Target, a Crocinitomicaceae protein containing a molybdenum cofactor biosynthesis protein F N-terminal domain: MKHLLLILPLTLLLLACGQNKTETHTKYPDKLIGMELNYSYSGGNEYVNRFSEEGLTYQFRSGSKPDKWWGPNPYNYMLSDGNEHIISWHEKGNGDFVTLIINLEKKTVIGSALVHGKKVHFQKAKLHYFKKF

Starting binder, a nanobody (VHH): QVQLQESGGGLVQAGGSLRLSCTASGRISSIYNMGWFRQAPGKDREFVAAISGDGDFTDNAGSVKGRFTISRDNAKNTVYLQMNSLKPEDTAVYYCAAPSGFHLRNSDFYLYWGQGTQVTVSS

This is the structural model for those sequences.
Amino acid sequence: MKHLLLILPLTLLLLACGQNKTETHTKYPDKLIGMELNYSYSGGNEYVNRFSEEGLTYQFRSGSKPDKWWGPNPYNYMLSDGNEHIISWHEKGNGDFVTLIINLEKKTVIGSALVHGKKVHFQKAKLHYFKKF
Amino acid sequence: QVQLQESGGGLVQAGGSLRLSCTASGRISSIYNMGWFRQAPGKDREFVAAISGDGDFTDNAGSVKGRFTISRDNAKNTVYLQMNSLKPEDTAVYYCAAPSGFHLRNSDFYLYWGQGTQVTVSS
Repeated sequence: MKHLLLILPLTLLLLACGQNKTETHTKYPDKLIGMELNYSYSGGNEYVNRFSEEGLTYQFRSGSKPDKWWGPNPYNYMLSDGNEHIISWHEKGNGDFVTLIINLEKKTVIGSALVHGKKVHFQKAKLHYFKKF
Repeated sequence: QVQLQESGGGLVQAGGSLRLSCTASGRISSIYNMGWFRQAPGKDREFVAAISGDGDFTDNAGSVKGRFTISRDNAKNTVYLQMNSLKPEDTAVYYCAAPSGFHLRNSDFYLYWGQGTQVTVSS
């Protein structure tokens, strides 16, 4: 005869907690999976990158085979406190290590590469678009 | 927008030397990675050598290692290929290309190309 009184307070508390919950989801998918970006370096080199469960694939749009997809390469991901999407991968086949620092609000990309284990290369790029694919 | 002009090709006897030059004009930066490729008659174009924009890093194909040296003078927007101990199998049209993406040995990752310069090595 007292089971109804014990259930009502608990049920009401769960509904109240759900209504007070602050949205904590990021605007973008984890590891940017399902997203495509297009960016150009100041020297004219243009890329399209796609992120997926299989890894990072890309097109070199300014080259002789602009529609070819290179990769996939497994990649590492970190979101910085400054809302920068940091992507690193080891380029299979040539041993290069590439890092991208992507600021979606400022529409910038900084690319860095360790080429053949010896040369660190930095380039700044402009982000043209970022969308689902 | 970027124009590349090769020079220094010609006819040379086996064991001889040549120096190729590639001068860039237009909107080019000294930070451009640049490469040399060659194509012999009836063969695919192949990688010869590449140099980083600041000149601190070079890469050579195994077939020319120890014989060819790539260098650059960024004040002149010029890249050089010093070719020593030339062999008949080095006979080809030599092309310079820039800027490179990250894959320095892959011709698909170069944006602009020169028209080529003929190197002929007689036996």

The target site spans strand residues such as Y47, Y58, F60, V98 and K119, and loop residues such as G43, K65, W70 and H116. Numbering is sequential along each chain, without an antibody scheme, and every mutation is in the binder. All structures and binding outcomes here are computed, not measured.

## Variant 1: S29F

Q: S29, in CDR1, has no steady target contact. What does phenylalanine do here?

A: Predicted affinity is essentially unchanged, and the starting design remains the current lead. F29 makes no steady contact either, so its ring apparently has nothing to bind.

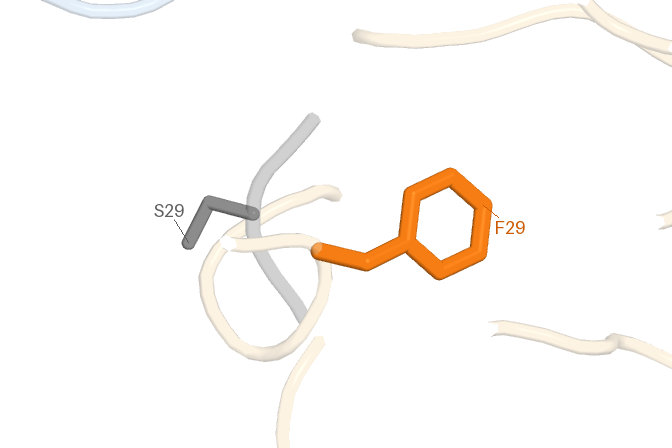
S29F with no target residue near enough to draw; close-ups show old side chains gray, new ones orange and target residues blue. Here and below, any dashes link polar atoms that lie close in one sampled model; some don't hold up in repeat predictions, and the text doesn't count them.

## Variant 2: F109V

Q: F109, in CDR3, rests against target Y58, F60 and W70. How does valine compare?

A: Predicted affinity falls. The variant cannot be placed confidently, but valine is probably too small to cover this aromatic patch.

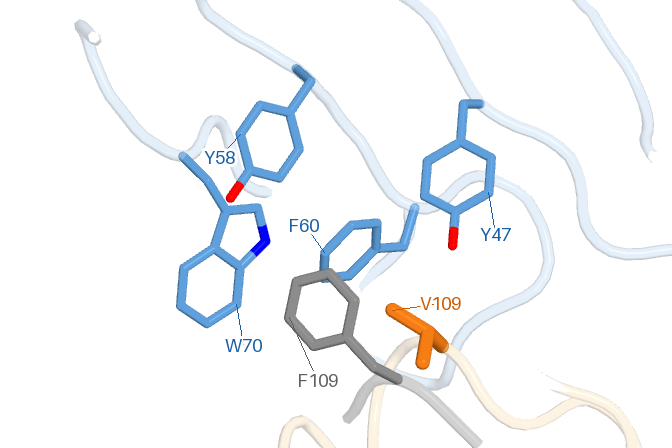
F109V with target Y47, Y58, F60 and W70.

## Variant 3: N106Y

Q: N106, in CDR3, only grazes target W70. What follows from a tyrosine?

A: The result is a predicted loss. No reliable pose emerges, and the old contact is too slight to explain why.

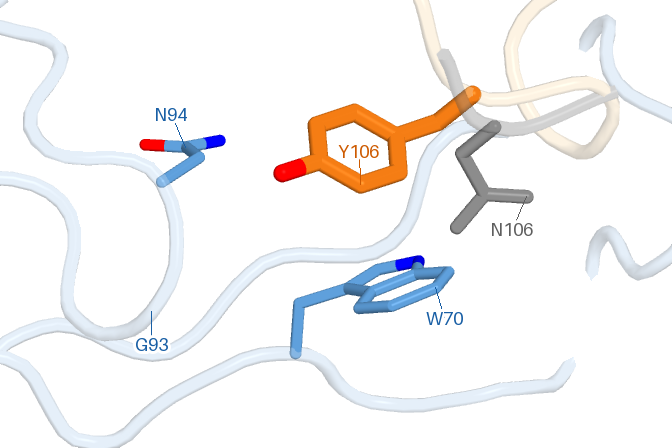
N106Y with target W70, G93 and N94.

## Variant 4: F109I

Q: How does isoleucine fare in place of F109, against target Y58, F60 and W70?

A: This is a poorer predicted binder, with an uncertain pose. Taken with valine, it suggests that the patch prefers a broad ring to a branched aliphatic group.

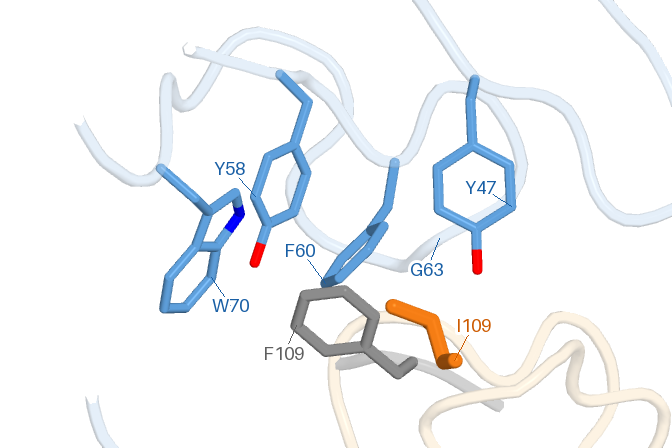
F109I with target Y47, Y58, F60 and W70.

## Variant 5: L111M

Q: L111, in CDR3, lies against target G44 and S62. What happens with methionine?

A: Predicted affinity rises, making this the current lead. M111 keeps those contacts. Binder F102 gains target Y47, Y58 and E91 while leaving A113, and binder F57 leaves target V115. The flexible side chain may let CDR3 settle more snugly.

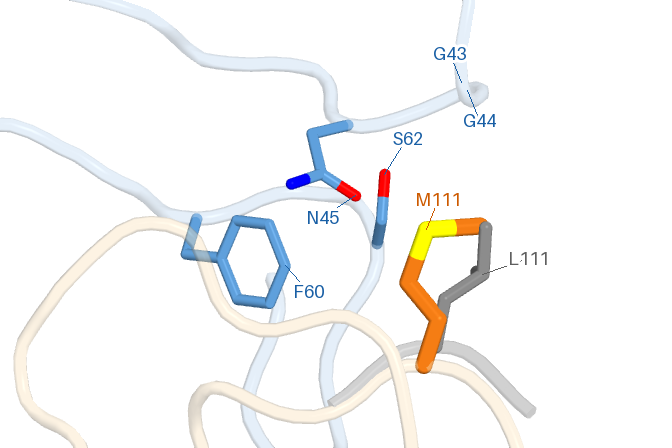
L111M with target G44, N45, F60 and S62.

## Variant 6: F57D

Q: F57, in CDR2, now packs against target H116 and K118. What is the effect of aspartate?

A: The modelled interaction gets much weaker. D57 only brushes target K118 and K119, forming no salt bridge. Binder T58 gains a backbone hydrogen bond with target K118, but binder F102 trades target Y47, Y58 and E91 for S112 and A113. Nonpolar packing seems to matter more here than opposite charge.

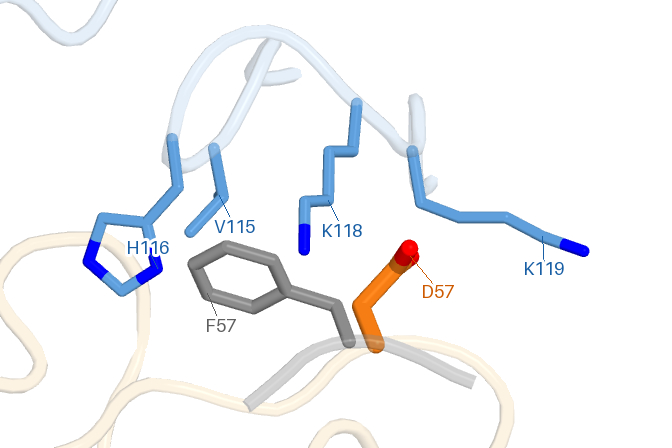
F57D with target V115, H116, K118 and K119.

## Variant 7: M111N

Q: M111 covers target G44 and S62. How does asparagine do there?

A: Predicted affinity falls sharply, and the pose is unreliable. A short polar amide is probably costly to bury where a nonpolar chain sat.

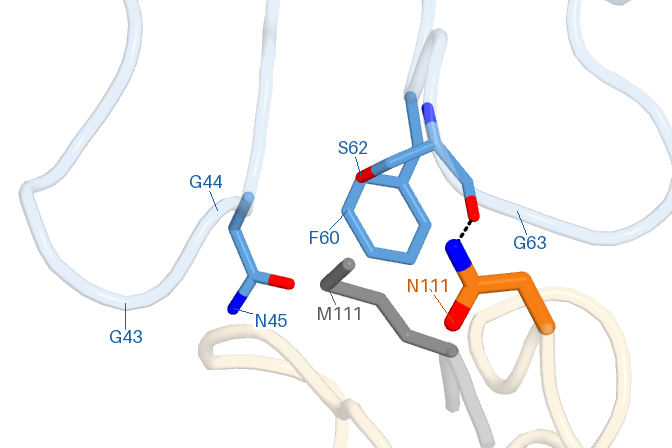
M111N with target G44, N45, F60 and S62.

## Variant 8: F57L

Q: What happens when leucine replaces F57, beside target H116 and K118?

A: This brings a predicted gain and becomes the current lead, retaining M111. L57 keeps those contacts and adds target K119. Lysines have long hydrocarbon stems, which leucine may fit better than a flat ring does.

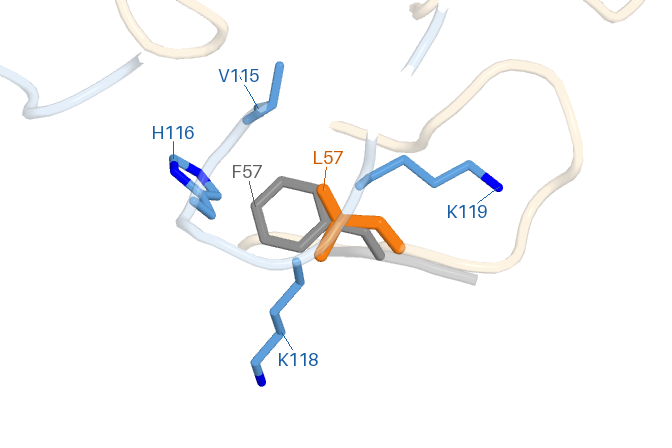
F57L with target V115, H116, K118 and K119.

## Variant 9: L57T

Q: L57 nestles against target H116, K118 and K119. How does threonine compare?

A: It is computed to be strongly unfavorable. T57 retains only a faint touch on target K119, probably being too short and polar to cover the lysine stems.

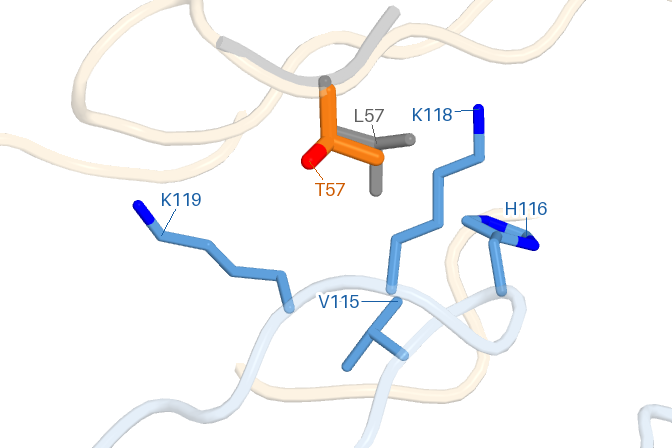
L57T with target H116, K118 and K119.

## Variant 10: F102W

Q: F102, in CDR3, sits among target Y47, Y58, E91, D96 and V98. What does tryptophan do?

A: A large predicted loss follows. W102 keeps target Y47 and V98, reaches Y41 and A113, and hydrogen-bonds with Y47, but leaves Y58, E91 and D96. Binder H103 loses its backbone hydrogen bond with target D96, and binder L57 leaves target H116. The larger ring probably forces a poorer overall fit.

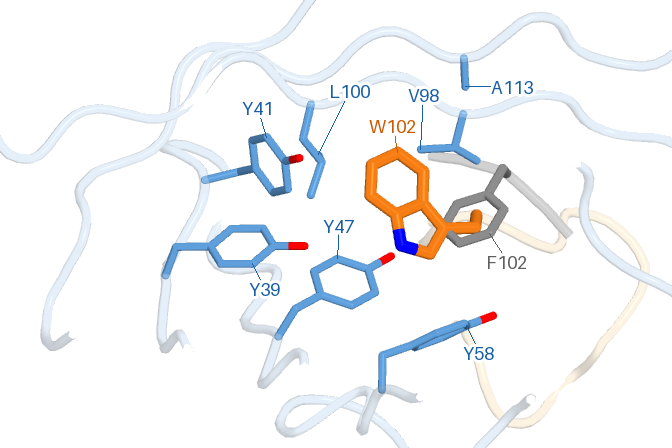
F102W with target Y41, Y47, Y58, V98 and A113.

## Variant 11: Y110F

Q: Y110, in CDR3, lightly brushes target F60, S62 and G63. What comes of removing its hydroxyl?

A: The modelled interaction gets weaker. F110 still skims target F60 and G63, but binder F102, H103 and L104 lose contacts with target Y58, D96 and V115, respectively. The hydroxyl may help shape CDR3, though its own contacts do not show how.

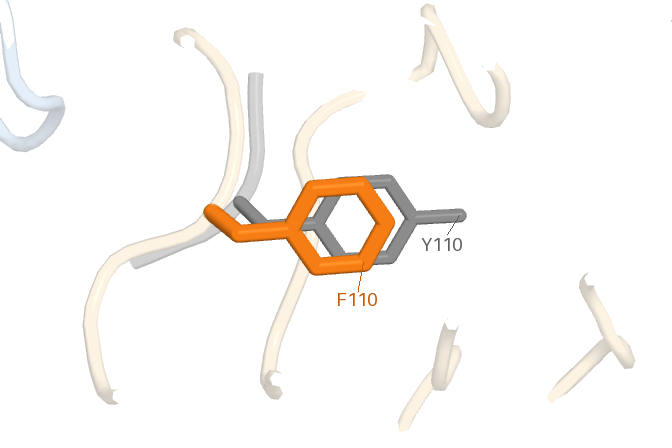
Y110F, with no target residue close enough to draw.

## Variant 12: D108N

Q: D108, in CDR3, hydrogen-bonds to target S64, packs against K65 and W70, and forms a salt bridge with K65. How does asparagine fare?

A: Predicted affinity drops steeply. N108 preserves the packing and hydrogen bond, and adds a backbone bond with target S64, but the salt bridge is gone. That points to the negative charge as the key feature.

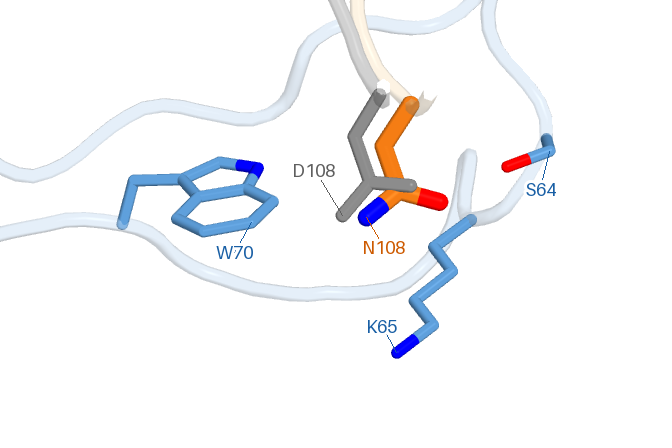
D108N with target S64, K65 and W70.

## Variant 13: L57A

Q: L57 contacts target H116, K118 and K119. What is the result with alanine?

A: The variant is a far poorer predicted binder, with no dependable pose. Alanine is nonpolar but tiny, which suggests this position also needs reach.

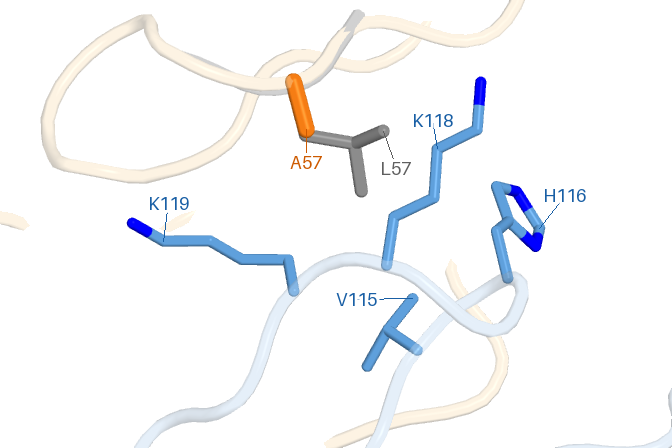
L57A laid onto the earlier design's pose, with target H116, K118 and K119.

## Variant 14: M111Q

Q: In the current lead, M111 touches target G44, N45 and S62. How does the similarly sized glutamine perform?

A: It is computed to be highly unfavorable. Q111 keeps only target S62. Binder D56 gains target K119, but binder L57 leaves target H116, and binder F102 and H103 lose their contacts with target D96. As with asparagine, polarity is the likely problem.

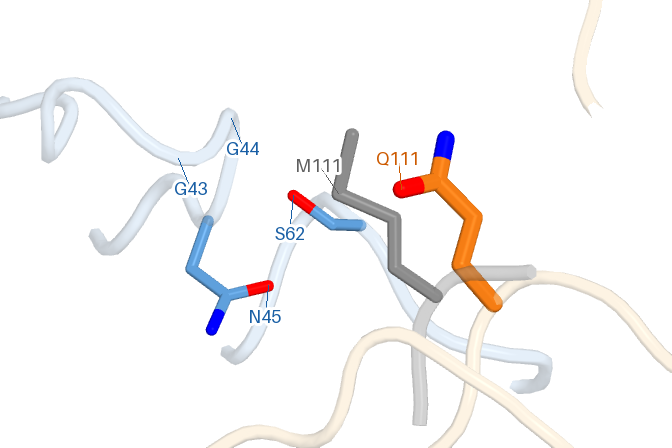
M111Q with target G43, G44, N45 and S62.

## Variant 15: D59E

Q: D59, in CDR2, packs against and hydrogen-bonds to target H116. What does the longer glutamate do?

A: The predicted loss is large. E59 keeps these contacts and binder D108 gains a backbone bond with target S64, yet binder F102 shifts from target Y47, Y58 and E91 to A113. The extra methylene may nudge the whole binder out of position.

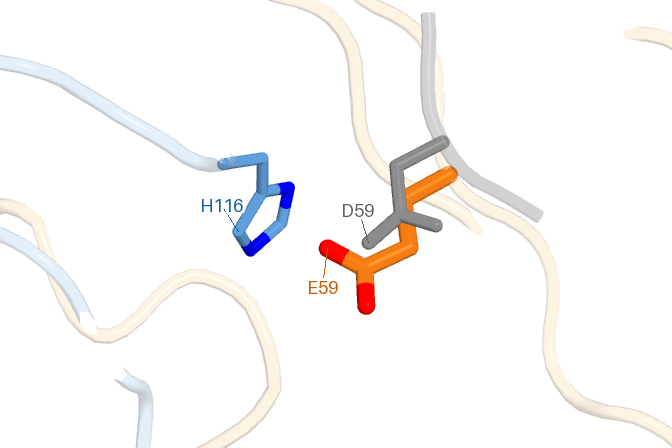
D59E with target H116.

## Variant 16: Y32H

Q: Y32, in CDR1, lies on target G43 and hydrogen-bonds to its backbone. What happens with histidine?

A: Predicted affinity falls. H32 hardly reaches target G43, and binder F102 and H103 lose their contacts with target D96. The shorter side chain probably cannot span the gap that tyrosine's hydroxyl bridges.

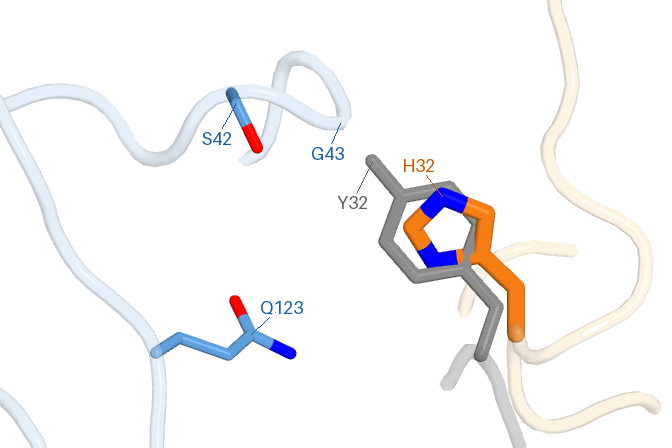
Y32H with target S42, G43 and Q123.

## Variant 17: P99Q

Q: P99, in CDR3, only skims target N45. How does glutamine compare?

A: The modelled interaction gets stronger, and this becomes the current lead, retaining L57 and M111. Q99 has no steady target contact, but binder S100 gains a hydrogen bond to target Q123, and binder M111 reaches target F60. Removing proline's backbone constraint may let these residues settle closer.

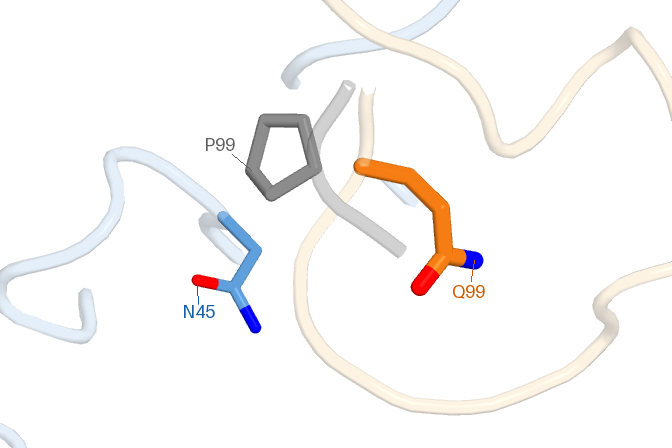
P99Q with target N45.

## Variant 18: Y32T

Q: Y32 still packs on target G43 and bonds to its backbone. What does threonine do?

A: The mutation is computed to be unfavorable. T32 makes no steady contact. Binder S30 now touches target G43, but binder S100 loses its bond to target Q123. Like histidine, threonine appears to lack the reach.

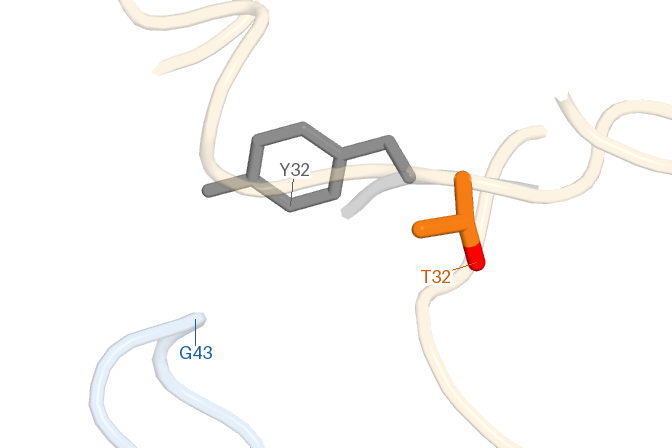
Y32T with target G43.

## The resulting design

The best design overall is variant 17, carrying F57L, P99Q and L111M. It is a far better predicted binder than the start, with a confidently modelled interface.

Its sequence: QVQLQESGGGLVQAGGSLRLSCTASGRISSIYNMGWFRQAPGKDREFVAAISGDGDLTDNAGSVKGRFTISRDNAKNTVYLQMNSLKPEDTAVYYCAAQSGFHLRNSDFYMYWGQGTQVTVSS

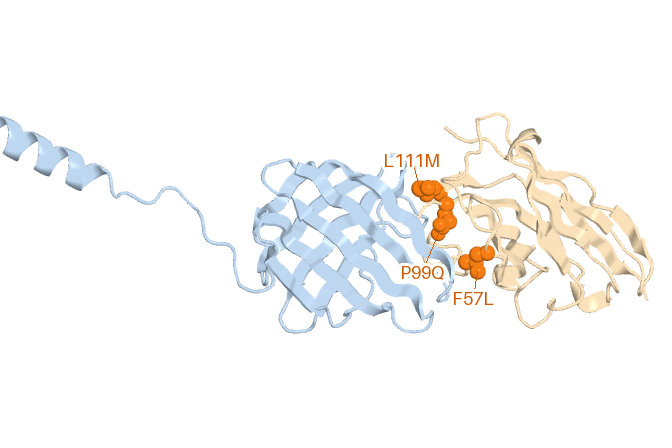
The final complex, with the target pale blue, the binder pale orange and side chains that differ from the start as orange spheres.

## What this target wants

The predictions favor an interface carried mainly by CDR3. Binder F102 suits the pocket around target Y47, Y58 and V98, and binder F109 covers target Y58, F60 and W70. Position 108 favors a negative charge facing target K65, and 111 a flexible nonpolar chain over target G44 and S62. Tyrosine at 110 and glutamine at 99 seem to help indirectly. Binder H103 hydrogen-bonds to target Y58, E91 and N94, though no variant tests it.

In CDR2, the predictions favor leucine at 57 against target K118 and K119, and aspartate at 59 beside target H116. Binder D54 and D56, also untested, form salt bridges with target K119. In CDR1, tyrosine at 32 reaches the backbone of target G43.

The predictions argue against small or polar residues at 57, amides at 108 or 111, valine or isoleucine at 109, shorter side chains at 32, and added bulk at 59, 102 or 106.